The target was a bacterial molybdopterin adenylyltransferase.

Target sequence: MKVAILTISDRAFEGTREDASGPALAEAVRDRGWEVALMEVLPDERGRIAERLGGLAGKVDLILTTGGTGLSPKDVTPEATLDVVERRVPGIPEAMRAEGLEKTPMAMLSRAEAGVLRGTLIVNLPGSPKGALECLEAVADALPHAVEVAQGRGEHGGKG

Starting minibinder sequence: QVENYTVEELLRQFLLDYDYNVLGGAYSSAVDDRMDETLEVLKEKYPEIYELVIEAIEADLEAEEFEEVLQEIIERVRQ

The two are predicted to dock like this:
């Protein structure tokens, strides 16, 4: 499974803060036997995020975004994701929130989304390394099969 | 504004911000900035407390454990 990792952060893009989340996610992806096809940093700009998601769709199996899922006016990653996906997968962010709520009520404030665009699964993760890793772990076991089904491969009960 | 907080107010603000940004499933650059400001004030004014908070962060604790550690620090400063 080929994975693109997009860090969404104005400060990381400008070079005024180190991106710790992208590298942490890359290690977790490799540890699962998945391929890190791309790591990139983008600013918190809705149109630019949406354009890059569209440009990667069909070229990778999974896009993990980290950052921009909170309540700040600058947090626009979910909106950029919704701008481009063909179908939403609301159960993915619901599962991440459900696991987070067992630990803290602050998990209810996440605006993360997930969806499918041209056979590519897109999943929004929080911007901290710890939060991103924990949310990924909550849903990771389902992602390979979700990608296969979204691409019309390995559908339940059959071989295609 | 955090430079005008008591040490207890700094710790309680940091606990809420860390819970939101790090332990929860959200993130905001504005909250991240406030966390940085709070740590700078702690480092300048209360260096022993600062070191305890940094140790708690570096321990990579789960939310319940992190809250317990910070509440213990808060109890110390109330004395």
């Amino acid at each position: 499974m080929k994975v693109a990792i997009l860090t969404i952060s104005d400060r990381a893009f400008e070079g005024t803060r180190e991106d710790a989340s992208g590298p942490a996610l890359a290690e977790a992806v490799r540890d699962r036997g998945w391929e890190v096809a791309l790591m990139e940093v983008l600013p918190d700009e809705r149109g630019r995020i949406a354009e890059r998601l569209g440009g990667l769709a069909g070229k990778v199996d999974l896009i993990l975004t980290t950052g921009g899922t909170g309540l700040s006016p600058k947090d626009v990653t979910p909106e950029a994701t919704l701008d481009v996906v063909e179908r939403r997968v609301p159960g993915i962010p619901e599962a991440m929130r459900a696991e987070g709520l067992e630990k803290t009520p602050m998990a209810m404030l996440s605006r993360a989304e997930a969806g499918v665009l041209r056979g590519t699964l897109i999943v929004n993760l929080p911007g901290s390394p710890k939060g991103a890793l924990e949310c990924l772990e909550a849903v990771a076991d389902a992602l390979p099969h979700a990608v296969e089904v979204a691409q019309g491969r390995g559908e339940h009960g059959g071989k295609g | 504004q955090v430079e005008n907080y008591t040490v207890e107010e700094l710790l309680r603000q940091f606990l809420l911000d860390y819970d939101y940004n790090v332990l929860g499933g959200a993130y905001s650059s504005a909250v991240d900035d406030r966390m940085d400001e709070t740590l700078e004030v702690l480092k300048e004014k209360y260096p022993e407390i600062y070191e305890l908070v940094i140790e708690a962060i570096e321990a990579d604790l789960e939310a319940e454990e992190f809250e317990e550690v910070l509440q213990e620090i808060i109890e110390r400063v109330r004395q």

Nothing here was measured; every structure and every outcome is a computed prediction.

## Variant 1: Y27S

Y27S replaced a binder loop tyrosine that lay against target Gly127 and shared a backbone hydrogen bond with Gly70. Where this substitution was made, predicted affinity climbed sharply.

Ser27 kept the Gly70 bond, added hydrogen bonds to target Thr69 and the Gly127 backbone, and nestled against Gly67 and Pro126. A small hydroxyl side chain probably suited these glycine-rich loops, whose exposed backbone rewards a close approach. This variant became the template, the best design so far and the basis for further substitutions.

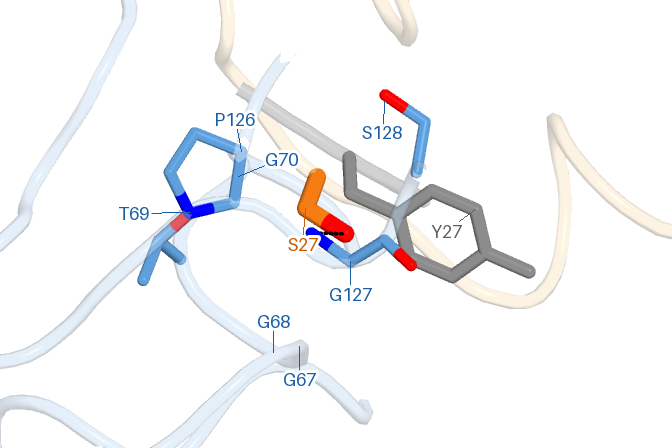
Y27S near target Gly67, Thr69, Gly70, Pro126 and Gly127, with the old side chain gray, the new one orange and target residues blue. Throughout, dashed lines are the polar contacts of just the one model drawn; some don't hold up in repeat predictions, and the text doesn't count them.

## Variant 2: D60T

D60T altered a binder loop aspartate that formed a salt bridge with target Lys130 and lay near the like-charged Glu134. Of the template and this variant, the better predicted binder was the template.

Thr60 only grazed Lys130, and contacts shifted around binder Ser27. The branched threonine probably failed to offer the lysine a well-placed polar partner.

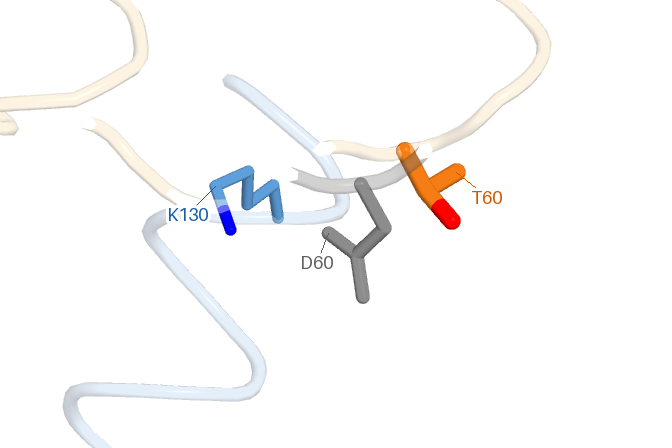
D60T beside target Lys130.

## Variant 3: S27Y, D36E

S27Y reverted the binder serine bonded to target Thr69, Gly70 and Gly127, while D36E lengthened a helix 2 residue paired with target Arg17. Put simply, the pair was predicted to make the binder stick far less tightly than the template.

No reliable bound arrangement emerged. The returning tyrosine was the likely cause, given variant 1, although D36E was not tested alone.

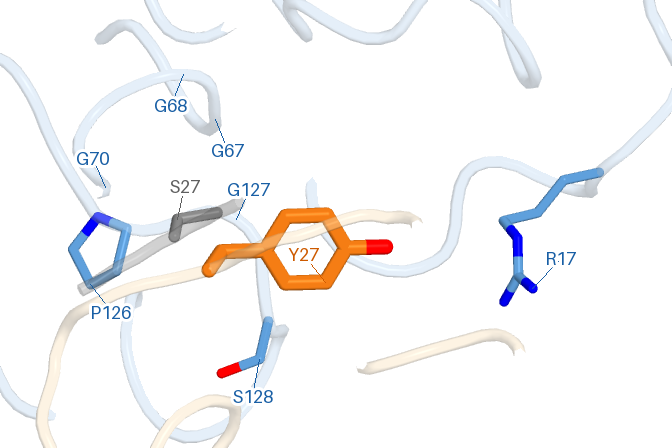
S27Y among target Gly67, Gly70, Pro126 and Gly127.

## Variant 4: D19Y, Y20Q, A26T, D33Q

In binder helix 1, D19Y replaced a residue contacting target Thr104 and Met106, and Y20Q one contacting Leu71 and Leu109. A26T enlarged a loop alanine resting on target Leu109, and D33Q neutralized the helix 2 partner of target Arg11. Compared with the template, these substitutions produced much looser predicted binding.

The binder could not be placed with confidence. Lost aromatic packing, a lost salt bridge and loop crowding were all plausible but inseparable causes.

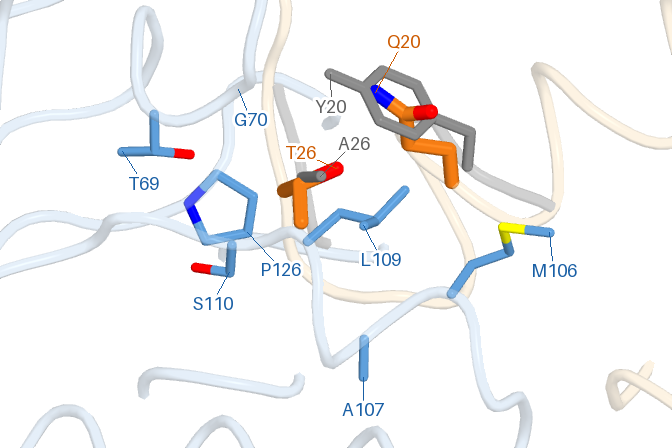
A26T and Y20Q near target Thr69, Gly70, Met106 and Leu109.

## Variant 5: Y18L, D19F

Y18L and D19F changed neighbors in binder helix 1. Tyr18 had only brushed target Lys130, whereas Asp19 had hydrogen-bonded to target Thr104 and touched Met106. It seemed that the pair left predicted affinity far lower than the template's.

The modelled complex was too uncertain for its contacts to explain the loss, and neither substitution could be blamed individually.

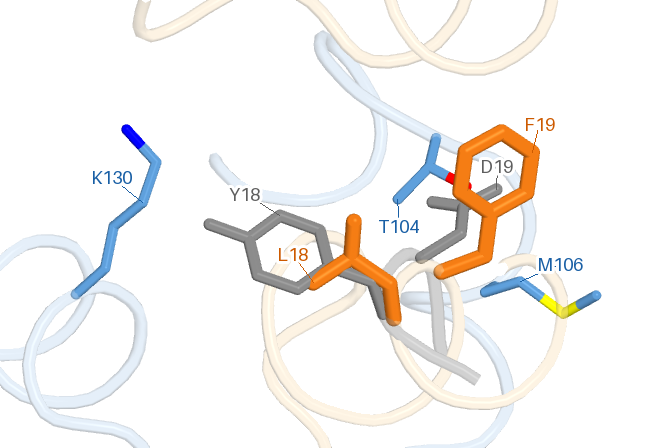
D19F and Y18L with target Thr104, Met106 and Lys130.

## Variant 6: D19Y, E62D

D19Y again replaced the binder's partner for target Thr104 and Met106. E62D shortened a loop glutamate that formed a salt bridge with target Lys103 and lay near Glu134. If both were introduced into the template, the predicted verdict for binding was severe impairment.

No dependable binding geometry was found. The shorter acid may have fallen short of Lys103, or the tyrosine may have fitted poorly.

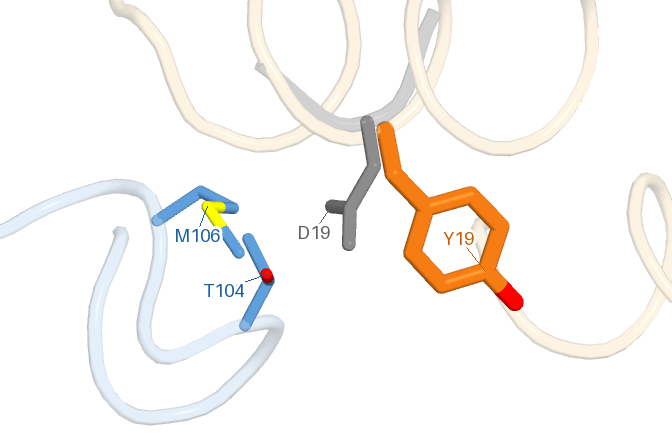
D19Y beside target Thr104 and Met106.

## Variant 7: V22W, S29R

V22W enlarged a binder helix 1 valine resting on target Ser128 and Lys130, and S29R replaced a helix 2 serine hydrogen-bonded to target Asp44. Where both were made, predicted affinity fell far below the template's.

Trp22 reached widely, touching target Thr104, Ala107, Pro126, Gly131, Glu134 and Cys135. Arg29, however, lost the Asp44 bond and sat near the positive target residues Arg11 and Lys74, while binder Ser27 lost some contacts. Charge repulsion or the tryptophan's bulk may have outweighed the added packing.

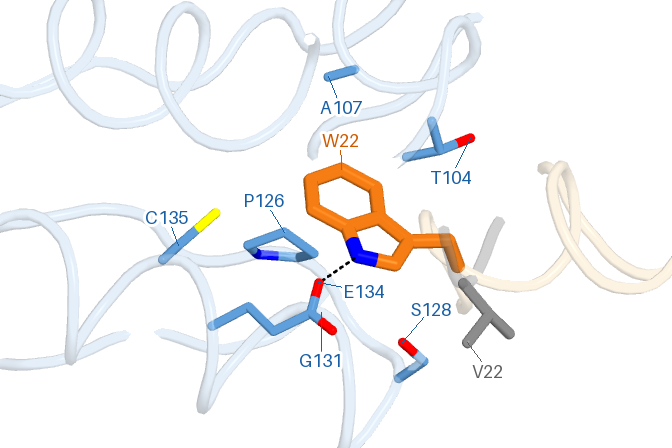
V22W among target Thr104, Ala107, Pro126, Glu134 and Cys135.

## Variant 8: G25A

G25A added a methyl group to a binder loop glycine that lightly touched target Thr69, Ser110 and Pro126. Of the two designs, the template was predicted to bind better.

Ala25 pressed against Pro126, and nearby binder residues gained backbone hydrogen bonds, but Ser27 lost its contact with target Gly67 and a bond to Thr69. Even a small side chain apparently reseated the loop unfavorably.

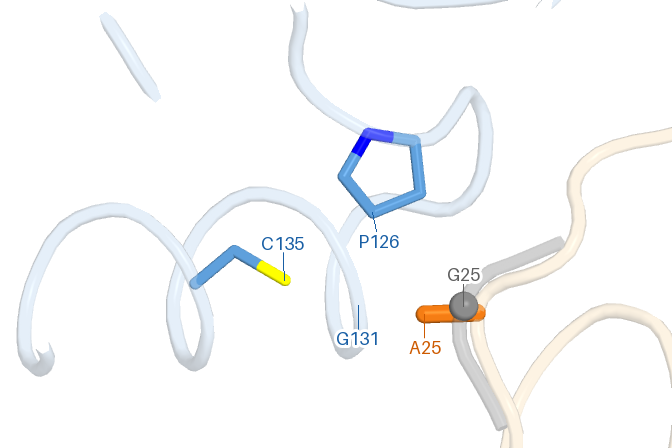
G25A near target Pro126, Gly131 and Cys135.

## Variant 9: G25Y, S28Q

G25Y put a ring on the same glycine, and S28Q replaced a binder loop serine hydrogen-bonded to target Asp75 and the Leu71 backbone. Put simply, the variant was expected to hold the target much less tightly than the template.

It settled into no convincing position. Crowding at position 25 would agree with variant 8, but loss of the serine's bonds could also have contributed.

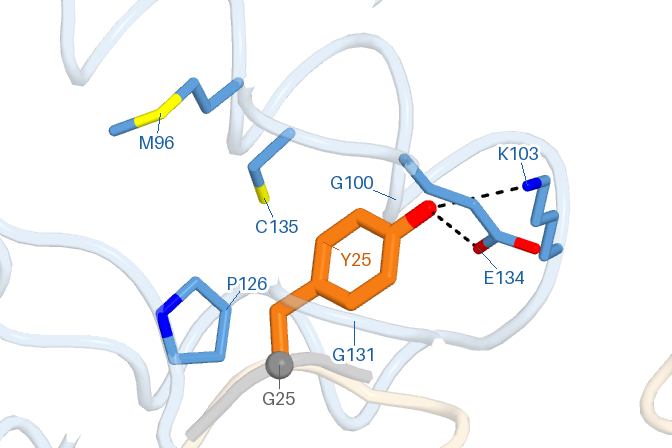
G25Y near target Met96, Lys103, Pro126 and Glu134.

## Variant 10: D19F, L23V

In binder helix 1, D19F replaced the aspartate contacting target Thr104 and Met106, and L23V shortened a leucine lying against target Lys130. Compared with the template, the pair produced tighter predicted binding.

Phe19 rested on target Thr104 and Val23 on Lys103 and Thr104. The backbone of binder Gly25 and Ala26 gained bonds to target Thr69 and Gly70, although Ser27 lost some contacts. Nonpolar packing against the threonine's methyl group and the lysine's carbon chain may have helped. D19F had also appeared in variant 5, so its outcome evidently depended on the accompanying substitution. This variant became the template.

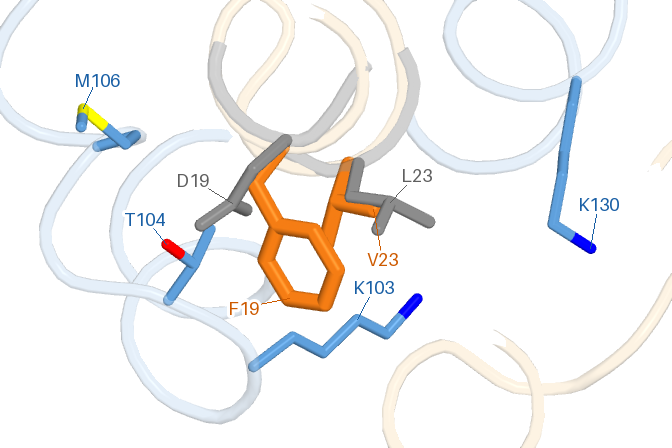
D19F and L23V with target Lys103, Thr104, Met106 and Lys130.

## Variant 11: F19M, D32F

F19M exchanged the binder ring resting on target Thr104, and D32F replaced a helix 2 aspartate salt-bridged to target Arg17. It seemed that the pair left predicted affinity about where it was.

Met19 made only glancing contact, Phe32 lay against target Arg17, Gly127 and Ser128, and binder Asp36 lost a salt bridge to target Arg11. New packing may have offset the losses. The template was retained.

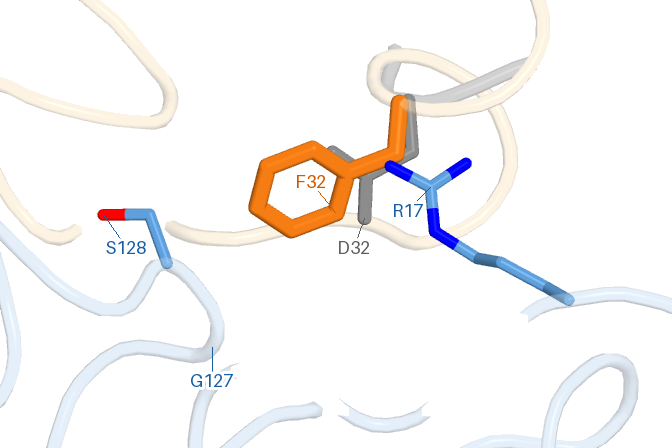
D32F beside target Arg17, Gly127 and Ser128.

## Variant 12: A26Q, D32N

A26Q enlarged the binder alanine that touched target Leu109 and shared a backbone bond with Gly70. D32N removed a charge paired with target Arg17. If both were introduced, the computed verdict was binding far weaker than the template's.

No trustworthy complex resulted. Because variant 11 had tolerated losing the charge at position 32, crowding by Gln26 was the likelier explanation, though it was not isolated.

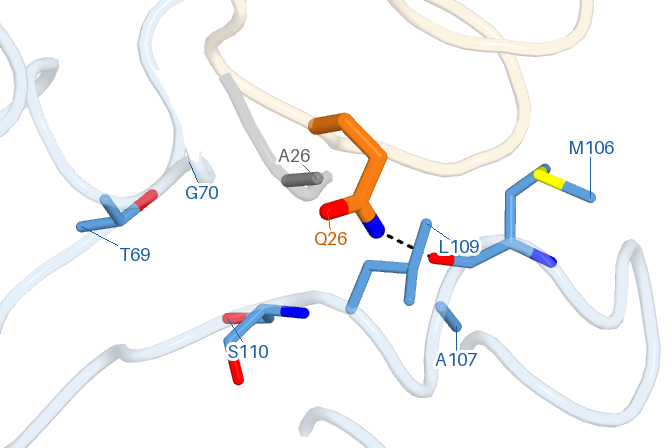
A26Q among target Thr69, Gly70, Leu109 and Ser110.

## Variant 13: S28R, A30T

S28R replaced the binder serine bonded to target Asp75, and A30T a helix 2 alanine that skimmed target Ser72. Where these were made, predicted affinity dropped steeply from the template's.

The binder's placement became uncertain. Although arginine can pair with aspartate, it may have been too long for a site that accommodated serine; a contribution from Thr30 could not be excluded.

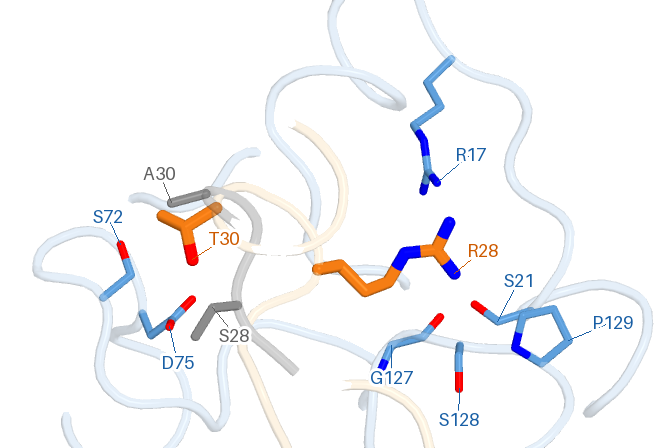
S28R and A30T overlaid on the template's pose, near target Arg17, Ser72, Asp75 and Ser128.

## Variant 14: A30V, E67R

A30V enlarged the binder alanine beside target Ser72, and E67R reversed the charge of a helix 4 residue with no lasting target contact. Of the template and this variant, the better predicted binder was the variant.

Val30 sat against Ser72, whereas Arg67 scarcely reached target Lys103. Filling a small gap or altering the local charge could each have helped. Both substitutions were carried forward in the new template.

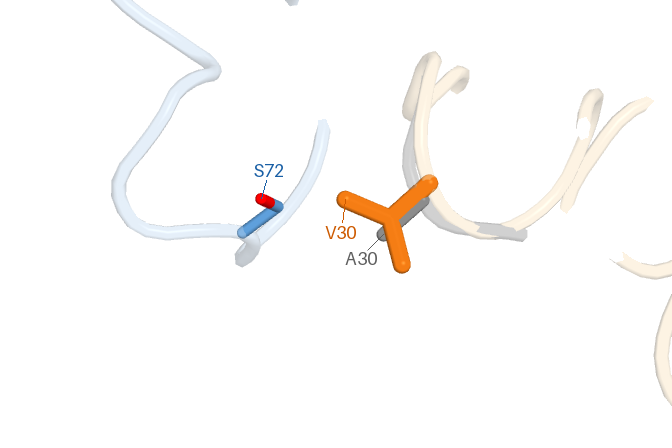
A30V beside target Ser72.

## Variant 15: D60N

D60N converted the binder aspartate salt-bridged to target Lys130 into its neutral amide. Put simply, the binder was predicted to stick about as tightly as before.

Asn60 hydrogen-bonded to Lys130. Together with variant 2, this suggested that a well-placed polar contact mattered more here than a negative charge. The template stayed unchanged.

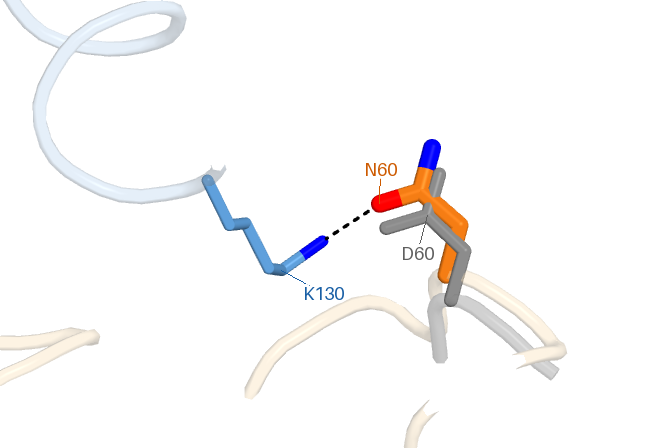
D60N beside target Lys130.

## Variant 16: L15K, D32Q, T38I, D60N

L15K and T38I changed residues in binder helices 1 and 2 that had no persistent target contact. D32Q replaced an aspartate that by then only leaned on target Arg17, and D60N again altered the partner of target Lys130. Compared with the template, the set produced tighter predicted binding.

Gln32 stayed against Arg17, Asn60 hydrogen-bonded to Lys130, and binder Arg67 gained a bond to the target Lys103 backbone. Lys15 and Ile38 still made no stable contact. The new bond may have helped, but no single substitution could be credited, and D60N alone had been neutral. All four were kept.

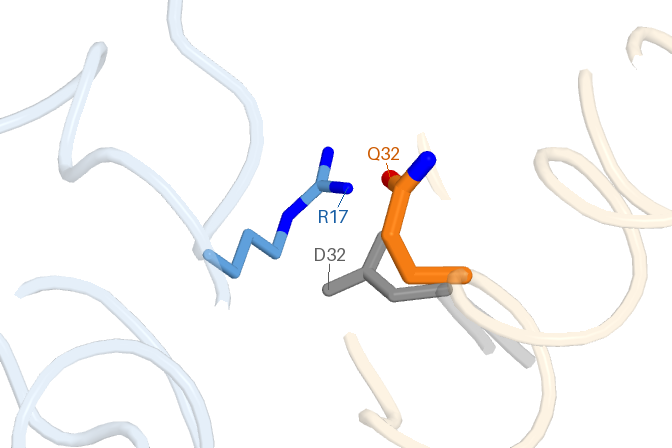
D32Q beside target Arg17.

## Final design and target preferences

Variant 16 was the best design overall, with a confidently modelled interface and far stronger predicted binding than the start. It carried L15K, D19F, L23V, Y27S, A30V, D32Q, T38I, D60N and E67R.

Final sequence: QVENYTVEELLRQFKLDYFYNVVGGASSSVVQDRMDEILEVLKEKYPEIYELVIEAIEANLEAEEFREVLQEIIERVRQ

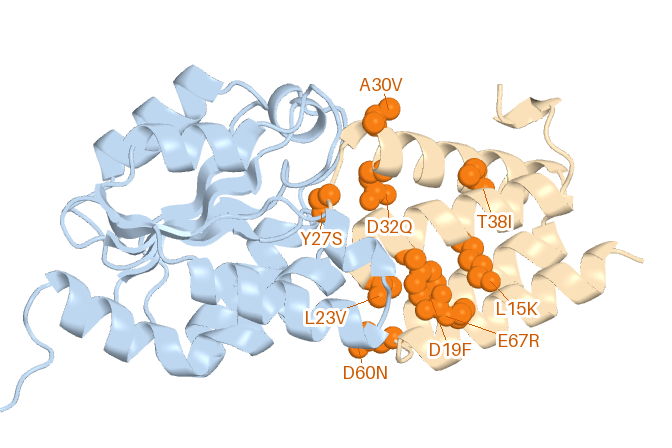
The final complex, with the target pale blue, the binder pale orange and side chains that differ from the start as orange spheres.

Above all, the predictions favored small residues in the binder loop at positions 25 to 28. Gly25 bonded to target Thr69, Ala26 touched Leu109, Ser27 bonded to Thr69, Gly70 and Gly127, and Ser28 bonded to Asp75. Serine at position 27 gave the only large gain.

Around that loop, the favored design used compact nonpolar side chains, with binder Val22 against target Ser128 and Lys130, Val23 against Lys103 and Thr104, and Ala63 against Lys103. Binder Tyr20 offered both packing against target Leu109 and a hydrogen bond to the Leu71 backbone. Phe19 and Val30 arrived in improved variants but were not among the binder's final contacts.

The target's basic residues were met by acidic or polar binder partners: Asp33 for Arg11, Asp36 and Gln32 for Arg17, and aspartate or asparagine at position 60 for Lys130. Negative charge appeared dispensable at positions 32 and 60.

The predictions disfavored threonine at binder position 60, the combination of tryptophan at 22 with arginine at 29, and every variant that enlarged a template residue at positions 25 to 28, even by a single methyl group.